Designing a minibinder against a DUF4280 domain-containing protein

The target is a DUF4280 domain-containing protein from Actinomycetes, possibly a single domain of it. The site combines hydrophobic side chains on its strands with neighbouring loops rich in proline, and the binder is a helical miniprotein of 94 residues. All structures and outcomes here are computed predictions, and no binding was measured.

Target sequence: MATVLTTGSQLQCAHGGSVTLTGGRSALKVDGKPVIARADVMGATISGCSTPTSSPPAPVTKPCLAVTSLIAGESTNLSAGGMKVLTTDARGLTDGIAPDGPGQWSSKSAGHSKLSAS

Starting binder: SDEDEEFENMPPTPEGLEKLMVATIAAAAKDGANKDAWKVVKMILKLPSEGYDSKKGKKIMKKLIKKMAKVDDVPPKLKKLYKAFAKLLKKMLS

Folding the sequences together gives this model.
Amino acid sequence: MATVLTTGSQLQCAHGGSVTLTGGRSALKVDGKPVIARADVMGATISGCSTPTSSPPAPVTKPCLAVTSLIAGESTNLSAGGMKVLTTDARGLTDGIAPDGPGQWSSKSAGHSKLSAS
Amino acid sequence: SDEDEEFENMPPTPEGLEKLMVATIAAAAKDGANKDAWKVVKMILKLPSEGYDSKKGKKIMKKLIKKMAKVDDVPPKLKKLYKAFAKLLKKMLS
């Protein structure tokens, strides 16, 4: 059981970038905010990532600009509009690059404690 | 090493692919991959957004396998990771 994510939830990359959610699944709302699904995070813009841009001879780095994968956090027991709802277990990769690998994003806060799914 | 063996035997799942992506991109960033190796990294990063079961995603997988085999003058760790990655992609396509 994990808390359901909405358009009011905070999703971040590992270096402080914020994922911009422009919409959600209006078939289900929490506190007046639509829940979100895979389609709402894939390709979502990231802003404020602190990873610098660097090129050779230094190690190559690039800030996170977009979500590129969702690897966990789709609910198995809750859907909205025929799409699986995401929970605070949601995570994946970004297009960012750092010496420790590609950028990674995850849920920072659901922004509520009212609805959970598994 | 144990890490090298793990990557060569990675299960053909999205989670296994993600582990290889993380390791491969870290090696390319840290150890000074050349321009051809970076073209491969850019293609790797496109794959999740296209999907692993889609026609376009499978086309990217096939192209990745060919390009990874041709990249020269890269650190031994990166070369081993490309080999493991290509092996995993072949399993996912079969």

At the start, the binder's second helix supplies much of the interface. Its Glu15 and Glu18 lie against the target's Ile71, and Glu18 also reaches target Leu93. Binder Val22 meets target Pro102, binder Ile25 rests on target Ile97, Gly101 and Pro102, and binder Ala26 touches target Asp100. The backbones of binder Ala29 and target Val60 share a hydrogen bond. From the binder's third helix, Trp38 covers target Val60 and Ile97, Leu45 meets target Ile97, and Pro48 touches target Ser69.

What happens when I25V and A26R are made together in the second helix?

Result: The pair is predicted to weaken binding. Valine shortens the side chain facing target Ile97, Gly101 and Pro102, while arginine lengthens the one facing Asp100. No reliable bound arrangement emerges, and this variant cannot separate the two changes. The starting design remains the running best.

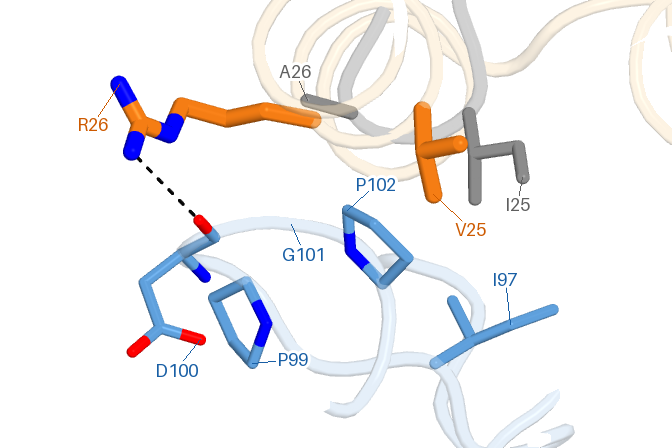
I25V and A26R near target Ile97 and Pro99 to Pro102, with old side chains in gray, new ones in orange and target residues in blue. Throughout, dashed lines are the polar contacts of just the one model drawn; the text goes by what most predictions agree on, which may be fewer bonds.

How does A26L fare, with a larger hydrophobic side chain in place of alanine?

Result: It is predicted to be very harmful and is dropped. The methyl group of binder Ala26 sits against target Asp100, but with leucine the binder cannot be placed with confidence. A plausible reading is that the loop leaves too little room for a branched side chain.

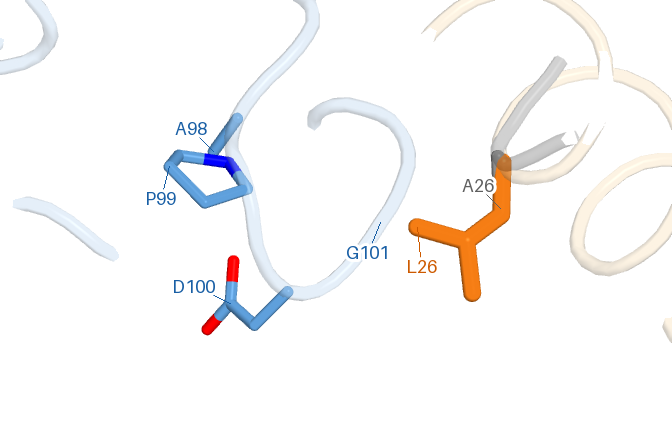
A26L beside target Ala98, Pro99, Asp100 and Gly101.

What does A26R do by itself?

Result: This variant underperforms in silico and is set aside. Arginine could in principle pair with the negative charge of target Asp100, yet the alanine contact gives way to an uncertain pose. Fit may matter more here than complementary charge.

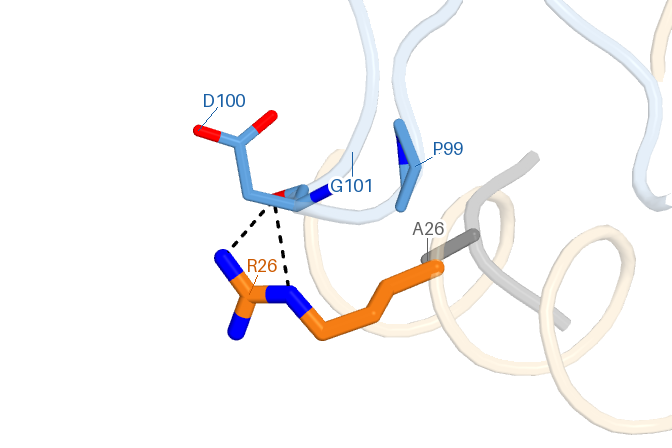
A26R beside target Pro99, Asp100 and Gly101.

What follows from I60E, which puts a charge in the binder's fourth helix?

Result: The change is predicted to be harmless, but it brings no gain and is not kept. Neither isoleucine nor glutamate at this position stays in contact with the target, which probably explains the indifference.

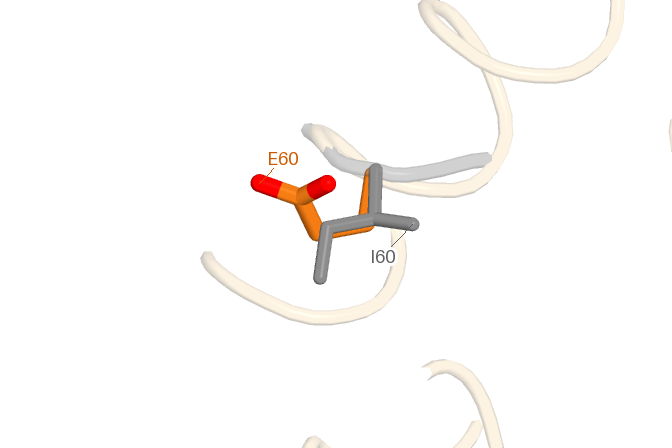
I60E in the binder, with no target residue near enough to be drawn.

How does the interface respond to the aromatic ring of A26Y?

Result: Binding is predicted to be much weaker, and alanine stays. Where the methyl group touched target Asp100, tyrosine yields no dependable complex. As with leucine, crowding against the loop is a likely cause.

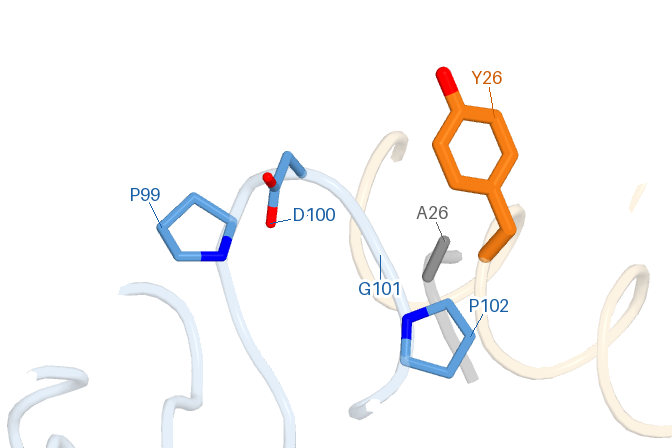
A26Y beside target Pro99, Asp100, Gly101 and Pro102.

What comes of L45A, a shorter side chain in the third helix?

Result: It is predicted to diminish binding and is discarded. Binder Leu45 makes a hydrophobic contact with target Ile97, whereas the alanine variant has no well-defined pose. Alanine probably cannot reach far enough to cover that surface.

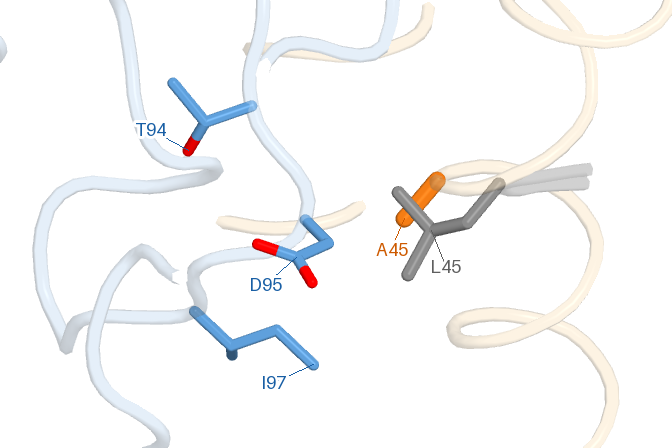
L45A near target Thr94, Asp95 and Ile97.

What is the effect of I25L, which keeps the side chain's size but moves its branch?

Result: The variant is predicted to bind more weakly, so it is not adopted. Binder Ile25 fits against target Ile97, Gly101 and Pro102, and with leucine the docking becomes uncertain. Since the two are similarly hydrophobic, this spot appears sensitive to shape.

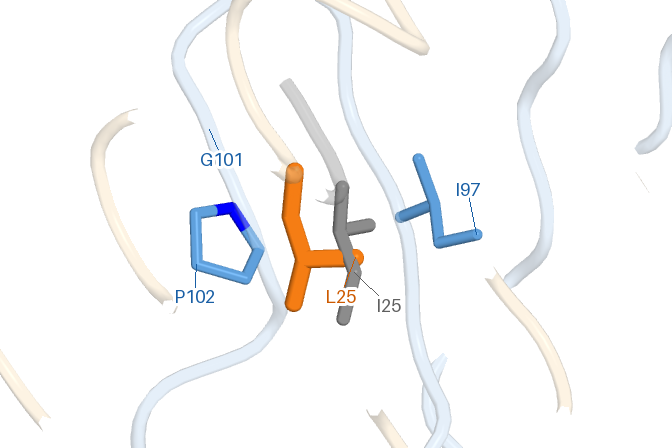
I25L beside target Ile97, Gly101 and Pro102.

How do E18Q and L45F perform as a pair?

Result: Together they are predicted to be harmful, and neither is kept. Glutamine removes the charge from a side chain lying on target Ile71 and Leu93, and phenylalanine enlarges one lying on Ile97. The new complex is too uncertain to read, and either change could be responsible.

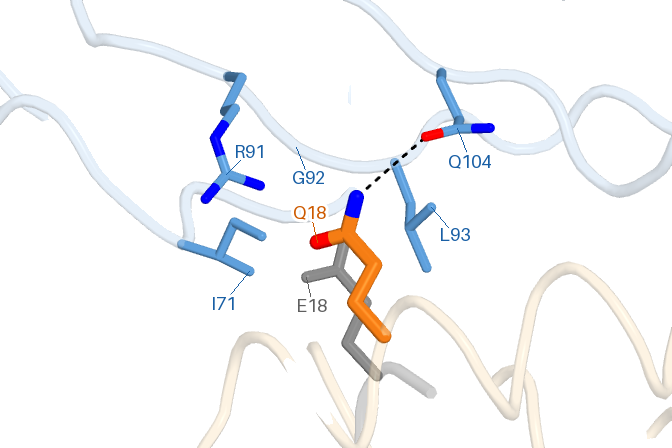
E18Q near target Ile71, Arg91, Leu93 and Gln104.

What if A26R is joined by K30R, one helical turn farther along?

Result: The combination underperforms in silico, leaving the starting design as the running best. Before the changes, binder Ala26 touches target Asp100 and binder Lys30 only grazes target Pro99. With both arginines, there is no trustworthy pose from which to learn what either does.

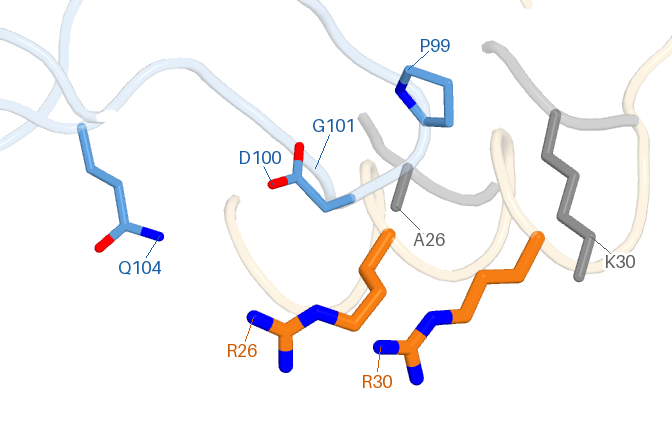
A26R and K30R near target Pro99, Asp100, Gly101 and Gln104.

What does K30R do by itself?

Result: It is predicted to strengthen binding and becomes the running best. Where lysine only brushed target Pro99, binder Arg30 lies against it and hydrogen-bonds to its backbone. Arginine's flat guanidinium group is well suited to both jobs, and the gain apparently outweighs the lost contact between binder Glu18 and target Leu93. This also points to A26R as the liability in the previous variant.

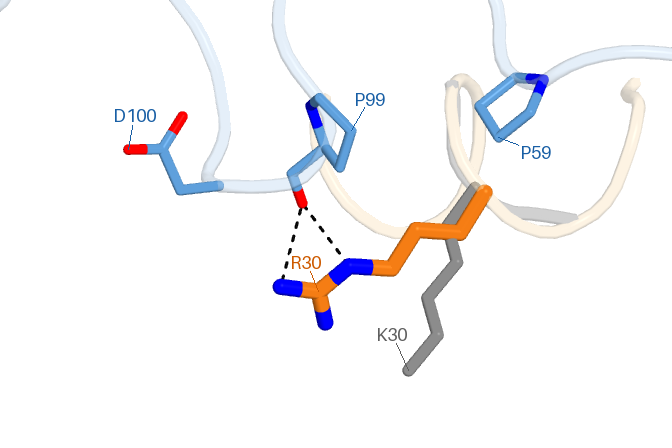
K30R near target Pro59, Pro99 and Asp100.

How does the new running best respond to the aromatic changes I25F and R30W?

Result: Predicted binding falls sharply, and both are rejected. Tryptophan replaces the arginine that bonds to target Pro99, while phenylalanine adds bulk opposite target Ile97, Gly101 and Pro102. The binder no longer docks convincingly, which could reflect crowding, the missing hydrogen bond or both.

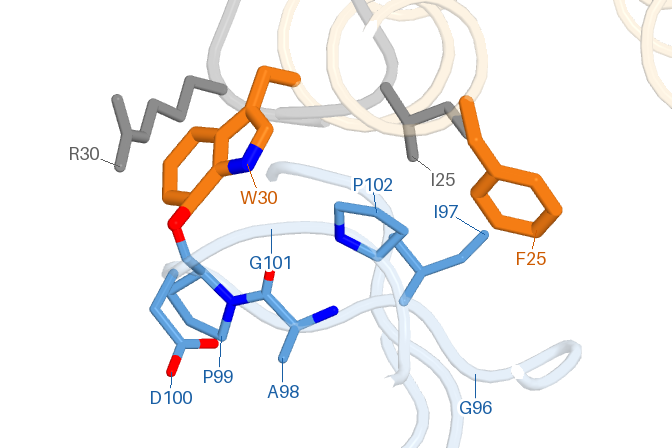
I25F and R30W along the target stretch from Gly96 to Pro102.

What happens with W38Y, an exchange of aromatic residues in the third helix?

Result: The change is predicted to be about neutral, and tryptophan stays. Binder Trp38 covers target Val60 and Ile97, whereas tyrosine covers Pro56 and Val60. Elsewhere, binder Glu18, Ala29 and Val41 gain contacts with target Leu93, Ala98 and Ile97, respectively. However, binder Ala26 leaves target Asp100, and binder Ala29 loses its backbone hydrogen bond. The gains and losses seem to cancel.

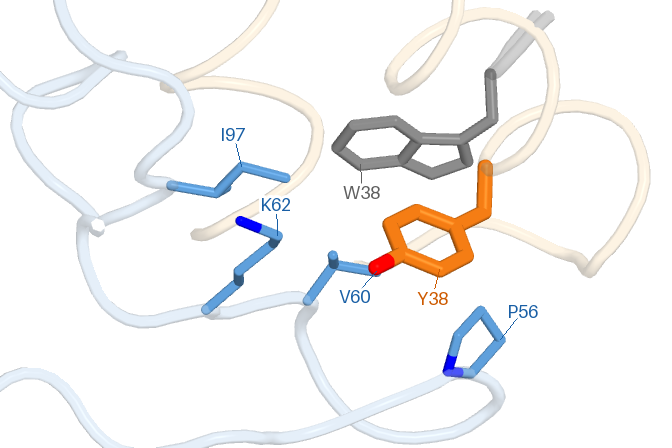
W38Y near target Pro56, Val60, Lys62 and Ile97.

What do M21I and A26K bring to the second helix?

Result: They are predicted to diminish binding and are not carried forward. Binder Met21 only skims target Leu93 and Pro102, while isoleucine settles against Leu93. The new lysine keeps the contact with target Asp100 and adds Gly101. These contacts do not explain the decline, although earlier results at position 26 cast suspicion on the lysine.

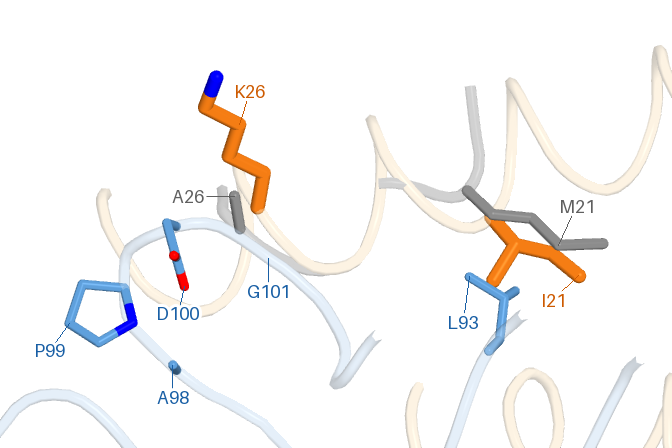
M21I and A26K near target Leu93 and Ala98 to Gly101.

How do L17A and I25V fare, each trimming a side chain in the second helix?

Result: The pair is predicted to boost binding greatly, and it joins K30R in the running best. Binder position 17 has no lasting target contact before or after, and Val25 keeps isoleucine's contacts with target Ile97, Gly101 and Pro102. The differences lie elsewhere: binder Met21 now rests on target Leu93, binder Leu45 reaches target Pro102, and binder Pro48 trades target Ser69 for Ile71. The smaller side chains may let the helices seat differently, but neither change is tested alone, so the credit belongs to the pair.

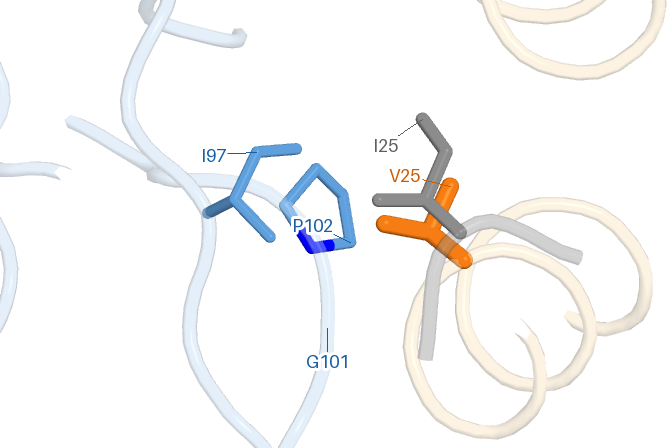
I25V beside target Ile97, Gly101 and Pro102.

What is the effect of A26R with V40I on this background?

Result: The variant is predicted to bind more weakly and is dropped. Binder position 40, in the third helix, makes no steady contact as either residue. Binder Arg26 touches target Gly101 as well as Asp100, and binder Ala29 gains packing against target Val60. Meanwhile, binder Arg30 stops packing against target Pro99, and binder Pro48 leaves target Leu93. Making room for arginine may disturb other contacts, though V40I could contribute.

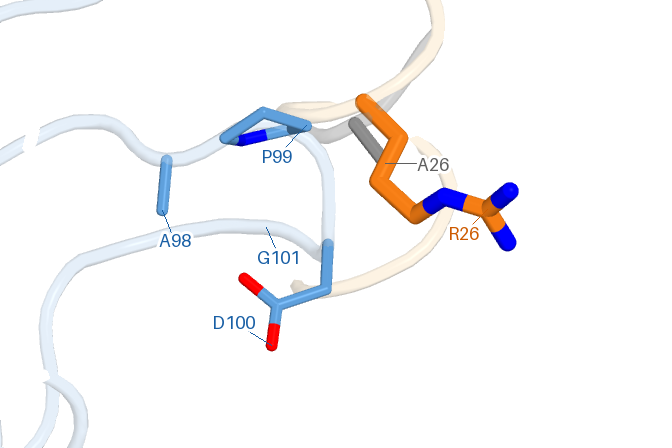
A26R beside target Ala98, Pro99, Asp100 and Gly101.

What follows from A26P, with its compact ring?

Result: It underperforms severely in silico, so alanine is retained. Proline touches target Gly101 instead of Asp100. Binder Glu18 loses a salt bridge that it makes with target Arg91 in the running best, and binder Met21 and Val25 part from target Leu93 and Gly101, respectively. New contacts with target Leu93, Val60 and Ile97 evidently do not compensate. Proline lacks a backbone amide hydrogen and probably distorts the second helix.

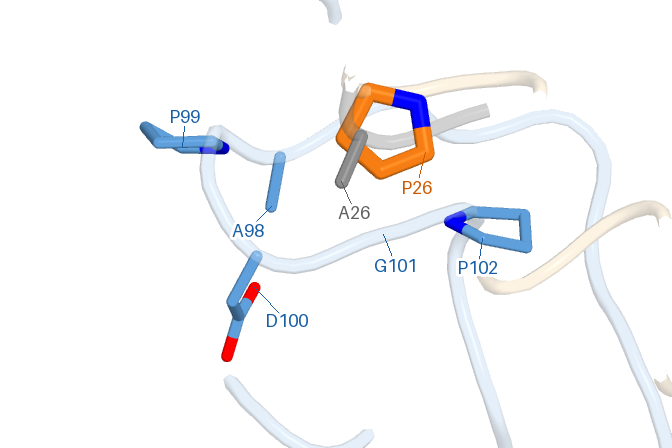
A26P beside the target loop from Ala98 to Pro102.

How does A33I, in a binder loop, combine with W38Y?

Result: The pair is predicted to weaken binding, and the running best stands. Unlike alanine, binder Ile33 reaches target Val60, and tyrosine again exchanges target Ile97 for Pro56. Binder Ala29 picks up target Ala98 and Pro99, and binder Leu45 picks up target Ile97. Against this, the salt bridge to target Arg91 disappears, as do the contacts of binder Met21 with target Leu93 and binder Ala26 with target Asp100. The added packing may come at the cost of shifting the second helix.

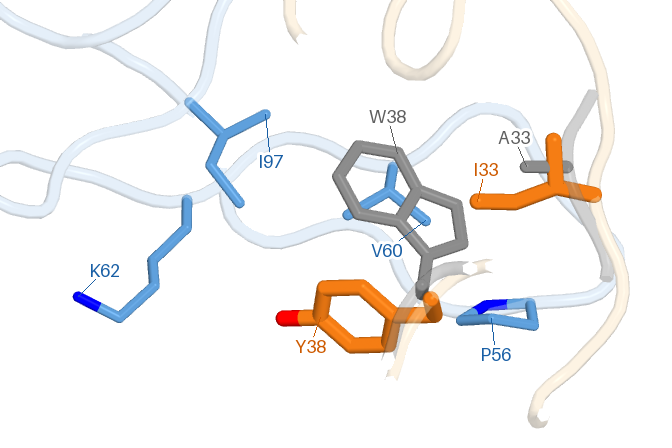
A33I and W38Y near target Pro56, Val60, Lys62 and Ile97, with the old binder laid onto the new pose.

The best design overall carries L17A, I25V and K30R. It is predicted to bind far more tightly than the start, and its interface is modelled with confidence.

Final binder: SDEDEEFENMPPTPEGAEKLMVATVAAAARDGANKDAWKVVKMILKLPSEGYDSKKGKKIMKKLIKKMAKVDDVPPKLKKLYKAFAKLLKKMLS

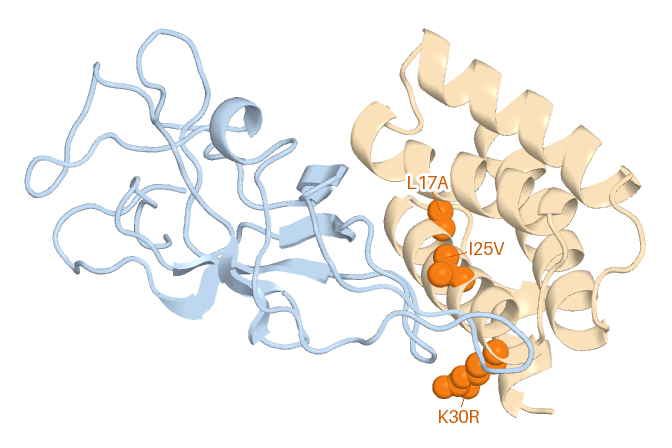
The whole final complex, with the target in pale blue, the binder in pale orange and side chains that differ from the start as orange spheres.

Against this target, the predictions favor a helix fitted closely to the target loop from Ile97 to Pro102. On the binder, that means compact hydrophobic residues at Val22 and Val25, the latter supported only together with Ala17. It also means alanine at position 26, and arginine at position 30 to bond with the backbone of target Pro99. Along the same helix, the best model has Glu18 paired with target Arg91, Met21 against target Leu93, and the backbone of Ala29 bonded to target Val60.

In the binder's third helix, the predictions favor an aromatic residue at position 38 over target Val60, where tryptophan and tyrosine perform alike when exchanged alone. Leucine is preferred to alanine at position 45, which ends up against target Pro102. Binder Pro48 and Ser49 complete the interface on the target's strands.

The clearest thing to avoid is a larger side chain or proline at binder position 26, even one whose charge complements target Asp100. Leucine at position 25 is also disfavored, as are aromatic residues placed together at 25 and 30. Extra contacts do not reliably improve predicted binding, so the predictions favor preserving the close fit of the second helix over adding bulk to it.